Researcher: The target is the protein component of ribonuclease P from Nitrosomonadales, with this sequence: MQTLVMLKKTDEFSSVFSFRKRISSHFFVVHYRPSLSPSMRVGFVVAKKVAKHAVERNYMRRVLREVCRHGLTVSLTADVVIQVQKKFIKQDFSQVNQELNVILNKIQKKLNGE

The starting binder is this antibody Fv: VH: QVQLQESGPGLVKPSETLSLTCTVSGFLEGNDQLHWVRQAPGKGLEWLGVITLNGITHYNTPFTSRLTISVDTSKNQFSLKLSSVTAADTAVYYCARETNGPIPHWGQGTLVTVSS VL: EIVLTQSPDFQSVTPKEKVTITCRASQSVPWSLHWYQQKPDQSPKLLIKHATTLNSGIPSRFSGSGSGTDFTLTINSLEAEDAATYYCQQIAEQLDTFGQGTKLEIK

Where does it sit?

Modeller: All structures and effects described here come from computation, with no experimental measurement. Numbering is sequential along each chain; H: and L: mark the binder's heavy and light chains, and target residues have no prefix.

The site runs from a helix bearing Phe17 and Ser18, through Arg20, into the strand from Lys21 to Ser24. Its basic residues meet binder acids: H:Glu98 pairs with Arg20 and Arg22, L:Asp96 with Arg20, and L:Glu93 with Lys21 and Lys110.

Researcher: What does L:p.Pro30Asp do in CDR-L1?

Modeller: It is predicted to be beneficial and becomes the running best. Proline only grazes Ser24 and Lys106, whereas aspartate lies against Ile23 and Lys106 and forms a salt bridge with the lysine. Giving that positive charge a partner probably explains the gain.

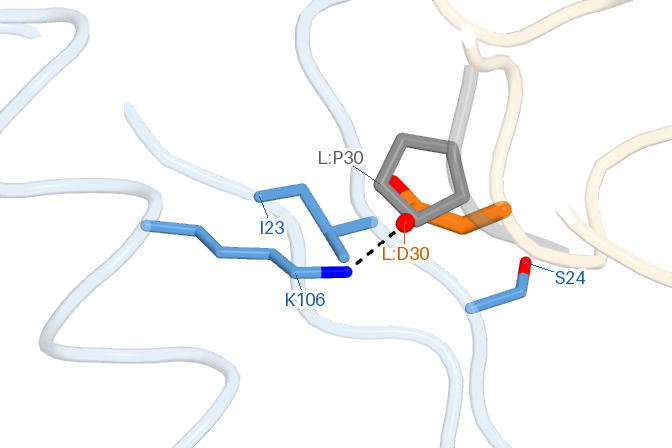
L:p.Pro30Asp beside Ile23, Ser24 and Lys106, with the old side chain gray, the new one orange and target residues blue. Each close-up shows one of several predicted models, with close polar atoms joined by dashes; the text goes by what most predictions agree on, which may be fewer bonds.

Researcher: And L:p.Thr52Ser, in CDR-L2?

Modeller: The modelled interface is essentially unchanged, so threonine stays. Neither residue keeps a steady contact with the target, which suggests the methyl group matters little.

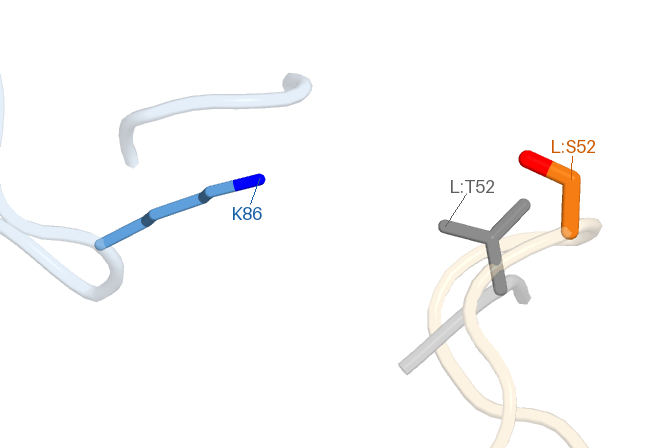
L:p.Thr52Ser, shown with target Lys86.

Researcher: How does the candidate combining L:p.Asp30Glu with L:p.Asp96Asn in CDR-L3 fare?

Modeller: It is inferior by the score, and both aspartates remain. The longer L:Glu30 pairs with Lys110, abandoning Lys106 and Ile23. Neutral L:Asn96 offers Arg20 a hydrogen bond in place of a salt bridge. Elsewhere, L:Trp31 loses its packing against Ser24 and Ser25, although the heavy chain gains hydrogen bonds to Ser14 and Gln83. Either mutation could be responsible.

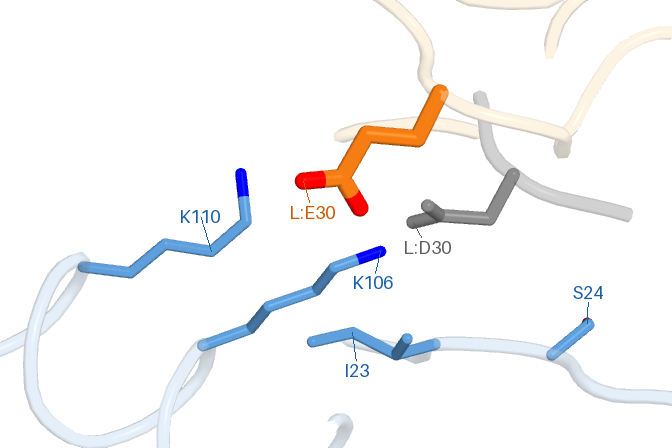
L:p.Asp30Glu with target Ile23, Ser24, Lys106 and Lys110.

Researcher: What about H:p.Asn100Thr in CDR-H3?

Modeller: That is predicted to be neutral and is not kept. Asparagine rests against Gln83, while threonine meets Val29. L:His50 gains contact with Ser24, but L:Ser32 loses a hydrogen bond to it and L:Trp31 leaves Ser25. These exchanges seem to cancel.

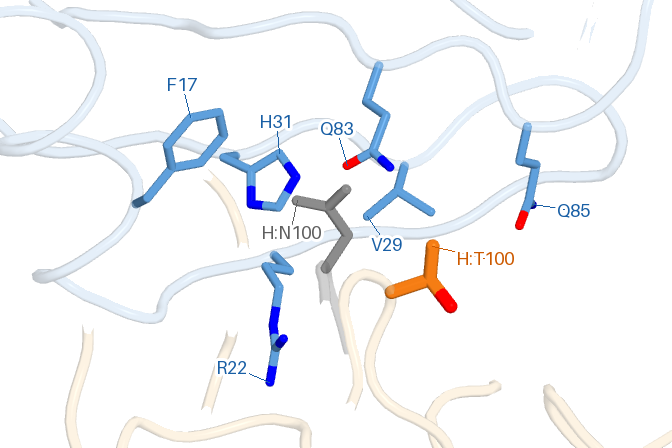
H:p.Asn100Thr among target residues including Val29, Gln83 and Gln85.

Researcher: In CDR-H2, what follows from H:p.Ile56Glu?

Modeller: The candidate is level with the running best, which keeps isoleucine. Glutamate preserves the packing against Ser18, adds a hydrogen bond to it and makes a salt bridge with Arg33. The cost of stripping water from a carboxylate may offset these additions.

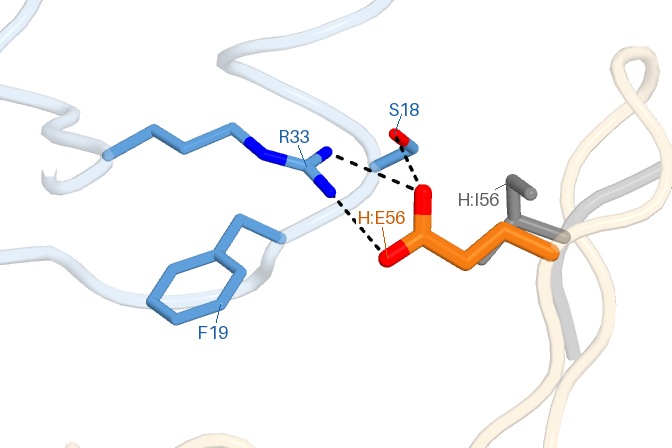
H:p.Ile56Glu with target Ser18, Phe19 and Arg33.

Researcher: What happens with L:p.Trp31Met in CDR-L1?

Modeller: The modelled interface improves, and methionine is carried forward. Like tryptophan it lies against Ser24 and Ser25, but its backbone also hydrogen-bonds to the backbone of Ser24. A slimmer, flexible side chain may let the loop settle against the strand. Meanwhile L:His50 gains contact with Val29 and loses its hydrogen bond to Gln85.

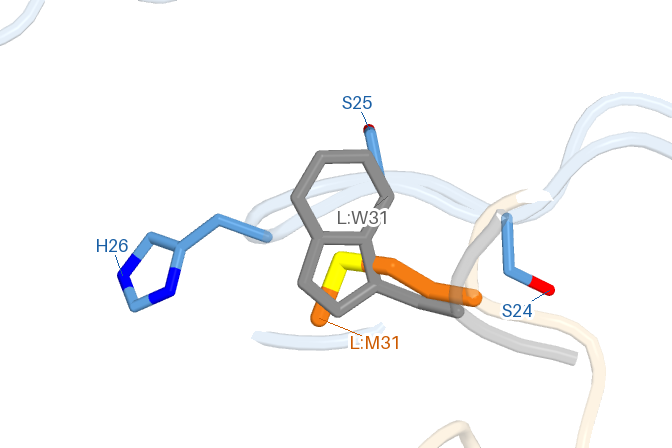
L:p.Trp31Met beside target Ser24, Ser25 and His26.

Researcher: And H:p.His58Gln in CDR-H2, together with L:p.Asp30Val?

Modeller: This candidate is far inferior by the score, and neither mutation is kept. Histidine hydrogen-bonds to the Ser18 backbone and leans on Arg20, while glutamine merely brushes the arginine. Valine touches Ile23 and Lys106 but has no charge for the salt bridge. The backbone hydrogen bond between L:Gln94 and Arg20 also disappears. Weakening both chains' polar contacts plausibly explains the large drop, though each mutation's share is unknown.

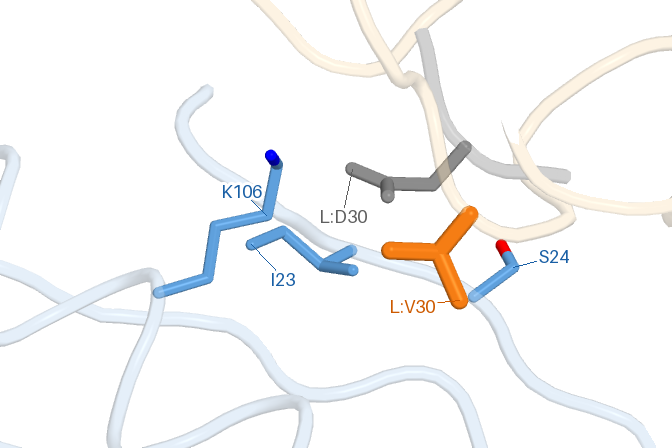
L:p.Asp30Val with target Ile23, Ser24 and Lys106.

Researcher: What is the effect of L:p.Ala92Asp in CDR-L3?

Modeller: It is predicted to be deleterious, so alanine stays. Aspartate gains a salt bridge with Lys110 but loses alanine's backbone-to-backbone hydrogen bond with Arg22. The bonds from the L:Ile91 backbone to Arg22 and from L:Ser32 to the Ser24 backbone go too. Apparently an extra charge pair cannot repay a disturbed fit along the strand.

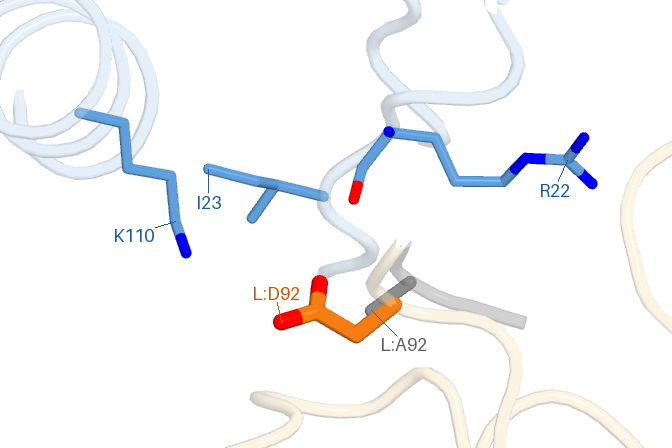
L:p.Ala92Asp near target Arg22, Ile23 and Lys110.

Researcher: How about H:p.Gly30Tyr in CDR-H1?

Modeller: Tyrosine is superior by the score and joins the running best. Glycine scarcely reaches Ser14, whereas the new ring nestles against Thr10, Phe13 and Phe17. Covering this largely aromatic helical surface is the likely benefit.

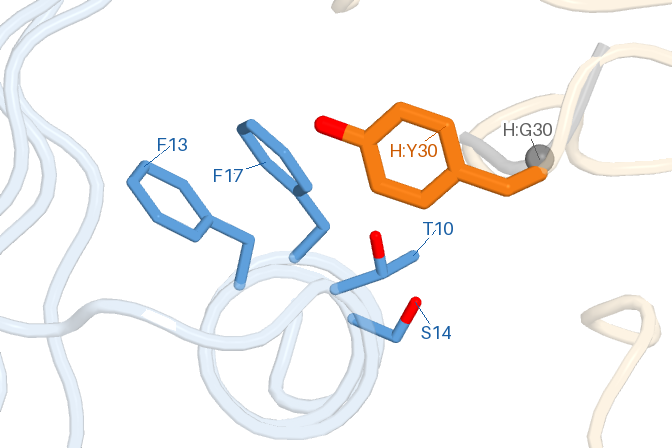
H:p.Gly30Tyr with target Thr10, Phe13, Ser14 and Phe17.

Researcher: What does H:p.Thr52Glu do in CDR-H2?

Modeller: The modelled interface deteriorates, and threonine is retained. Both residues sit against Ser18, but glutamate finds no salt bridge, and H:Gln33 loses its packing against Arg20. A longer, charged side chain may unsettle its neighbours here.

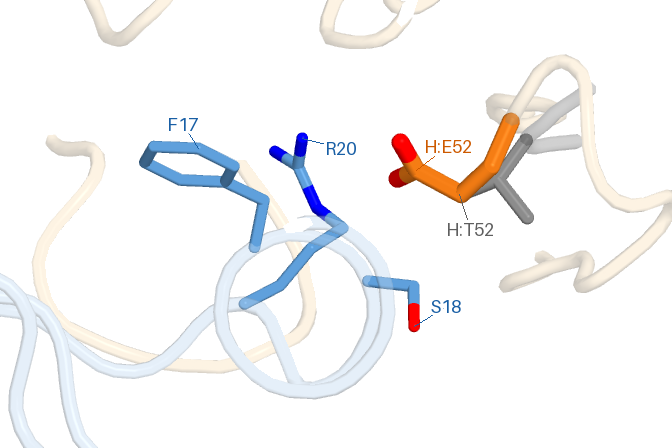
H:p.Thr52Glu beside target Phe17, Ser18 and Arg20.

Researcher: And L:p.Met31Asn, back in CDR-L1?

Modeller: Asparagine is inferior by the score, so methionine stays. It still touches Ser24 but loses the backbone hydrogen bond and the contact with Ser25, while L:His50 leaves Val29. Being smaller than tryptophan is evidently not enough; methionine's nonpolar length may matter as well.

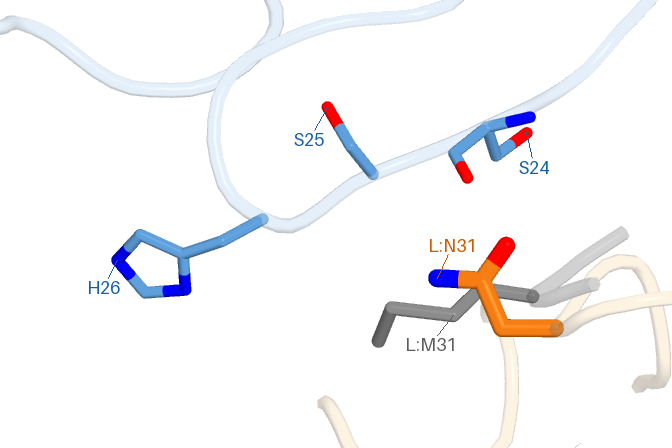
L:p.Met31Asn with target Ser24, Ser25 and His26.

Researcher: How does H:p.His58Tyr compare?

Modeller: It is predicted to be neutral, leaving histidine in place. Tyrosine keeps the hydrogen bond to the Ser18 backbone and the packing against Arg20, so either ring seems able to fill this role. New hydrogen bonds from tyrosine to the Phe19 backbone and from H:Asn100 to Gln83 bring no clear advantage.

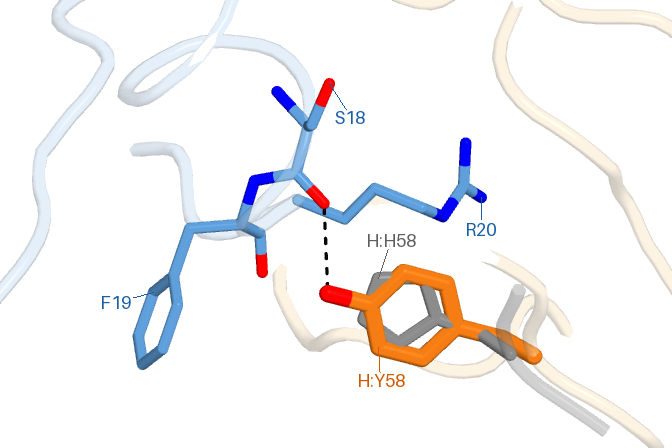
H:p.His58Tyr with target Ser18, Phe19 and Arg20.

Researcher: What of L:p.Ser32Thr in CDR-L1, paired with L:p.Ile91Asn in CDR-L3?

Modeller: Together they are predicted to be beneficial, and both are carried forward. Threonine keeps serine's hydrogen bonds to the side chain and backbone of Ser24 and adds packing against Arg22. Asparagine, like isoleucine, lies against Arg22 and bonds to it through its own backbone. The added methyl group may fill a gap, or a polar neighbour may suit the arginine, but neither mutation can be credited alone.

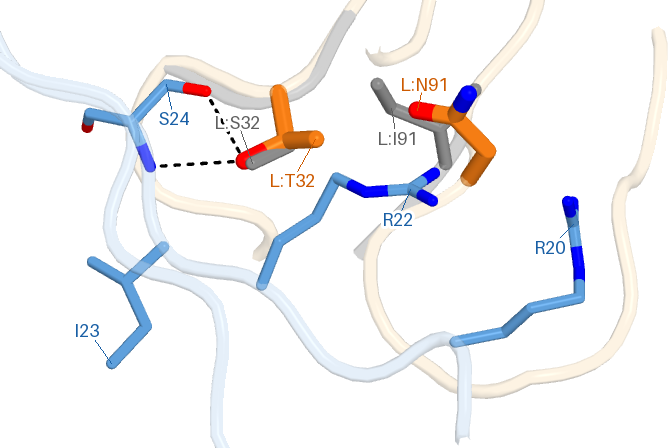
L:p.Ser32Thr and L:p.Ile91Asn with target Arg20, Arg22, Ile23 and Ser24.

Researcher: What comes of H:p.Asn54His in CDR-H2?

Modeller: The score hardly separates the two, and asparagine remains. It skims Ser14 and Ser18, while histidine skims Asp11 and Ser14. The position seems too peripheral for the ring to contribute.

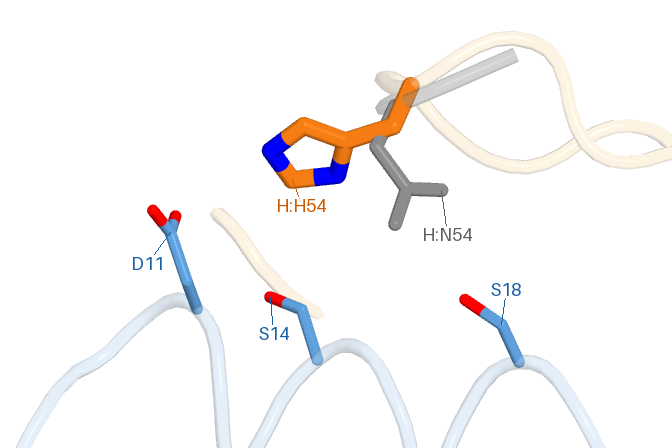
H:p.Asn54His near target Asp11, Ser14 and Ser18.

Researcher: And H:p.His58Tyr on the present running best?

Modeller: Again the modelled interface holds steady, and histidine stays. Tyrosine preserves the Ser18 and Arg20 contacts, and both touches Phe19 and bonds to its backbone. H:Tyr30 gains contact with Ser14, but H:Ile56 comes away from Ser18, perhaps balancing the gains.

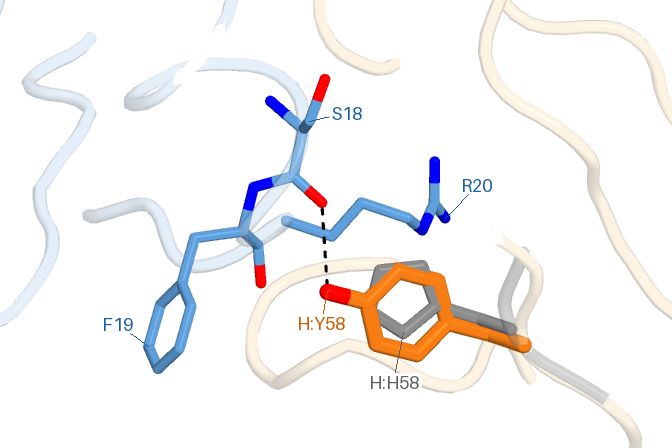
H:p.His58Tyr beside target Ser18, Phe19 and Arg20.

Researcher: What about H:p.Asn54Gln?

Modeller: It is predicted to be neutral and is not adopted. Despite its extra methylene, glutamine makes only the same glancing contacts with Ser14 and Ser18.

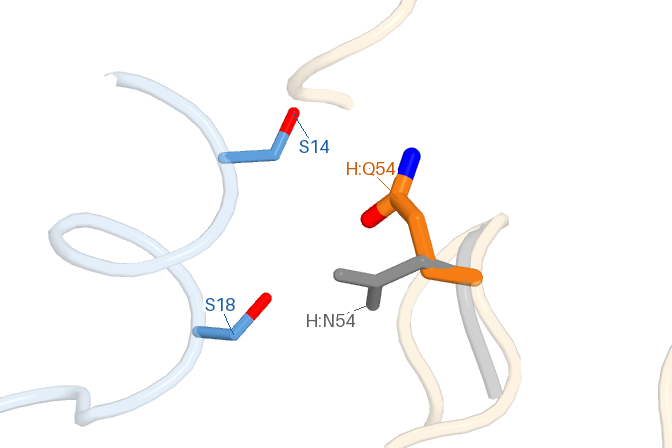
H:p.Asn54Gln with target Ser14 and Ser18.

Researcher: Which candidate is best overall?

Modeller: The one carrying H:p.Gly30Tyr, L:p.Pro30Asp, L:p.Trp31Met, L:p.Ser32Thr and L:p.Ile91Asn. It is far superior to the start by the score, and its interface is confidently predicted. Its sequence is: VH: QVQLQESGPGLVKPSETLSLTCTVSGFLEYNDQLHWVRQAPGKGLEWLGVITLNGITHYNTPFTSRLTISVDTSKNQFSLKLSSVTAADTAVYYCARETNGPIPHWGQGTLVTVSS VL: EIVLTQSPDFQSVTPKEKVTITCRASQSVDMTLHWYQQKPDQSPKLLIKHATTLNSGIPSRFSGSGSGTDFTLTINSLEAEDAATYYCQQNAEQLDTFGQGTKLEIK

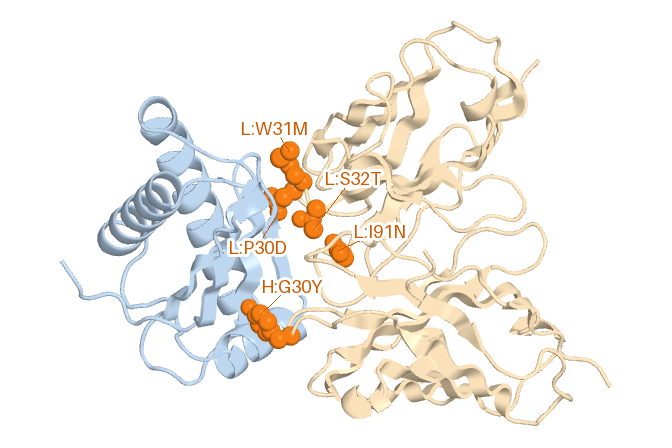
The whole final complex, with the target pale blue, the binder pale orange and side chains that differ from the start as orange spheres.

Researcher: So what does this target want from a binder?

Modeller: The predictions favor precisely placed acids: H:Glu98 and L:Asp96 at the central arginines, L:Glu93 at Lys21 and Lys110, and L:Asp30 at Lys106. Along the strand they favor backbone hydrogen bonds, from L:Gln94 to adjoining Arg20, small L:Ala92 to Arg22 and flexible, nonpolar L:Met31 to Ser24, supported by the polar pair L:Thr32 and L:Asn91. On the helical side they favor an aromatic ring, H:Tyr30, against Phe13 and Phe17, and a hydrogen-bonding ring, histidine or tyrosine, at H:58.

They disfavor adding acids at L:92 or H:52, shortening L:Met31 to asparagine, and the paired changes that remove L:Asp30 along with L:Asp96 or H:His58. The substitutions at L:52, H:54, H:56 and H:100 make little difference. Even on this basic surface, a new salt bridge is not reliably predicted to help, least of all when it costs backbone hydrogen bonds.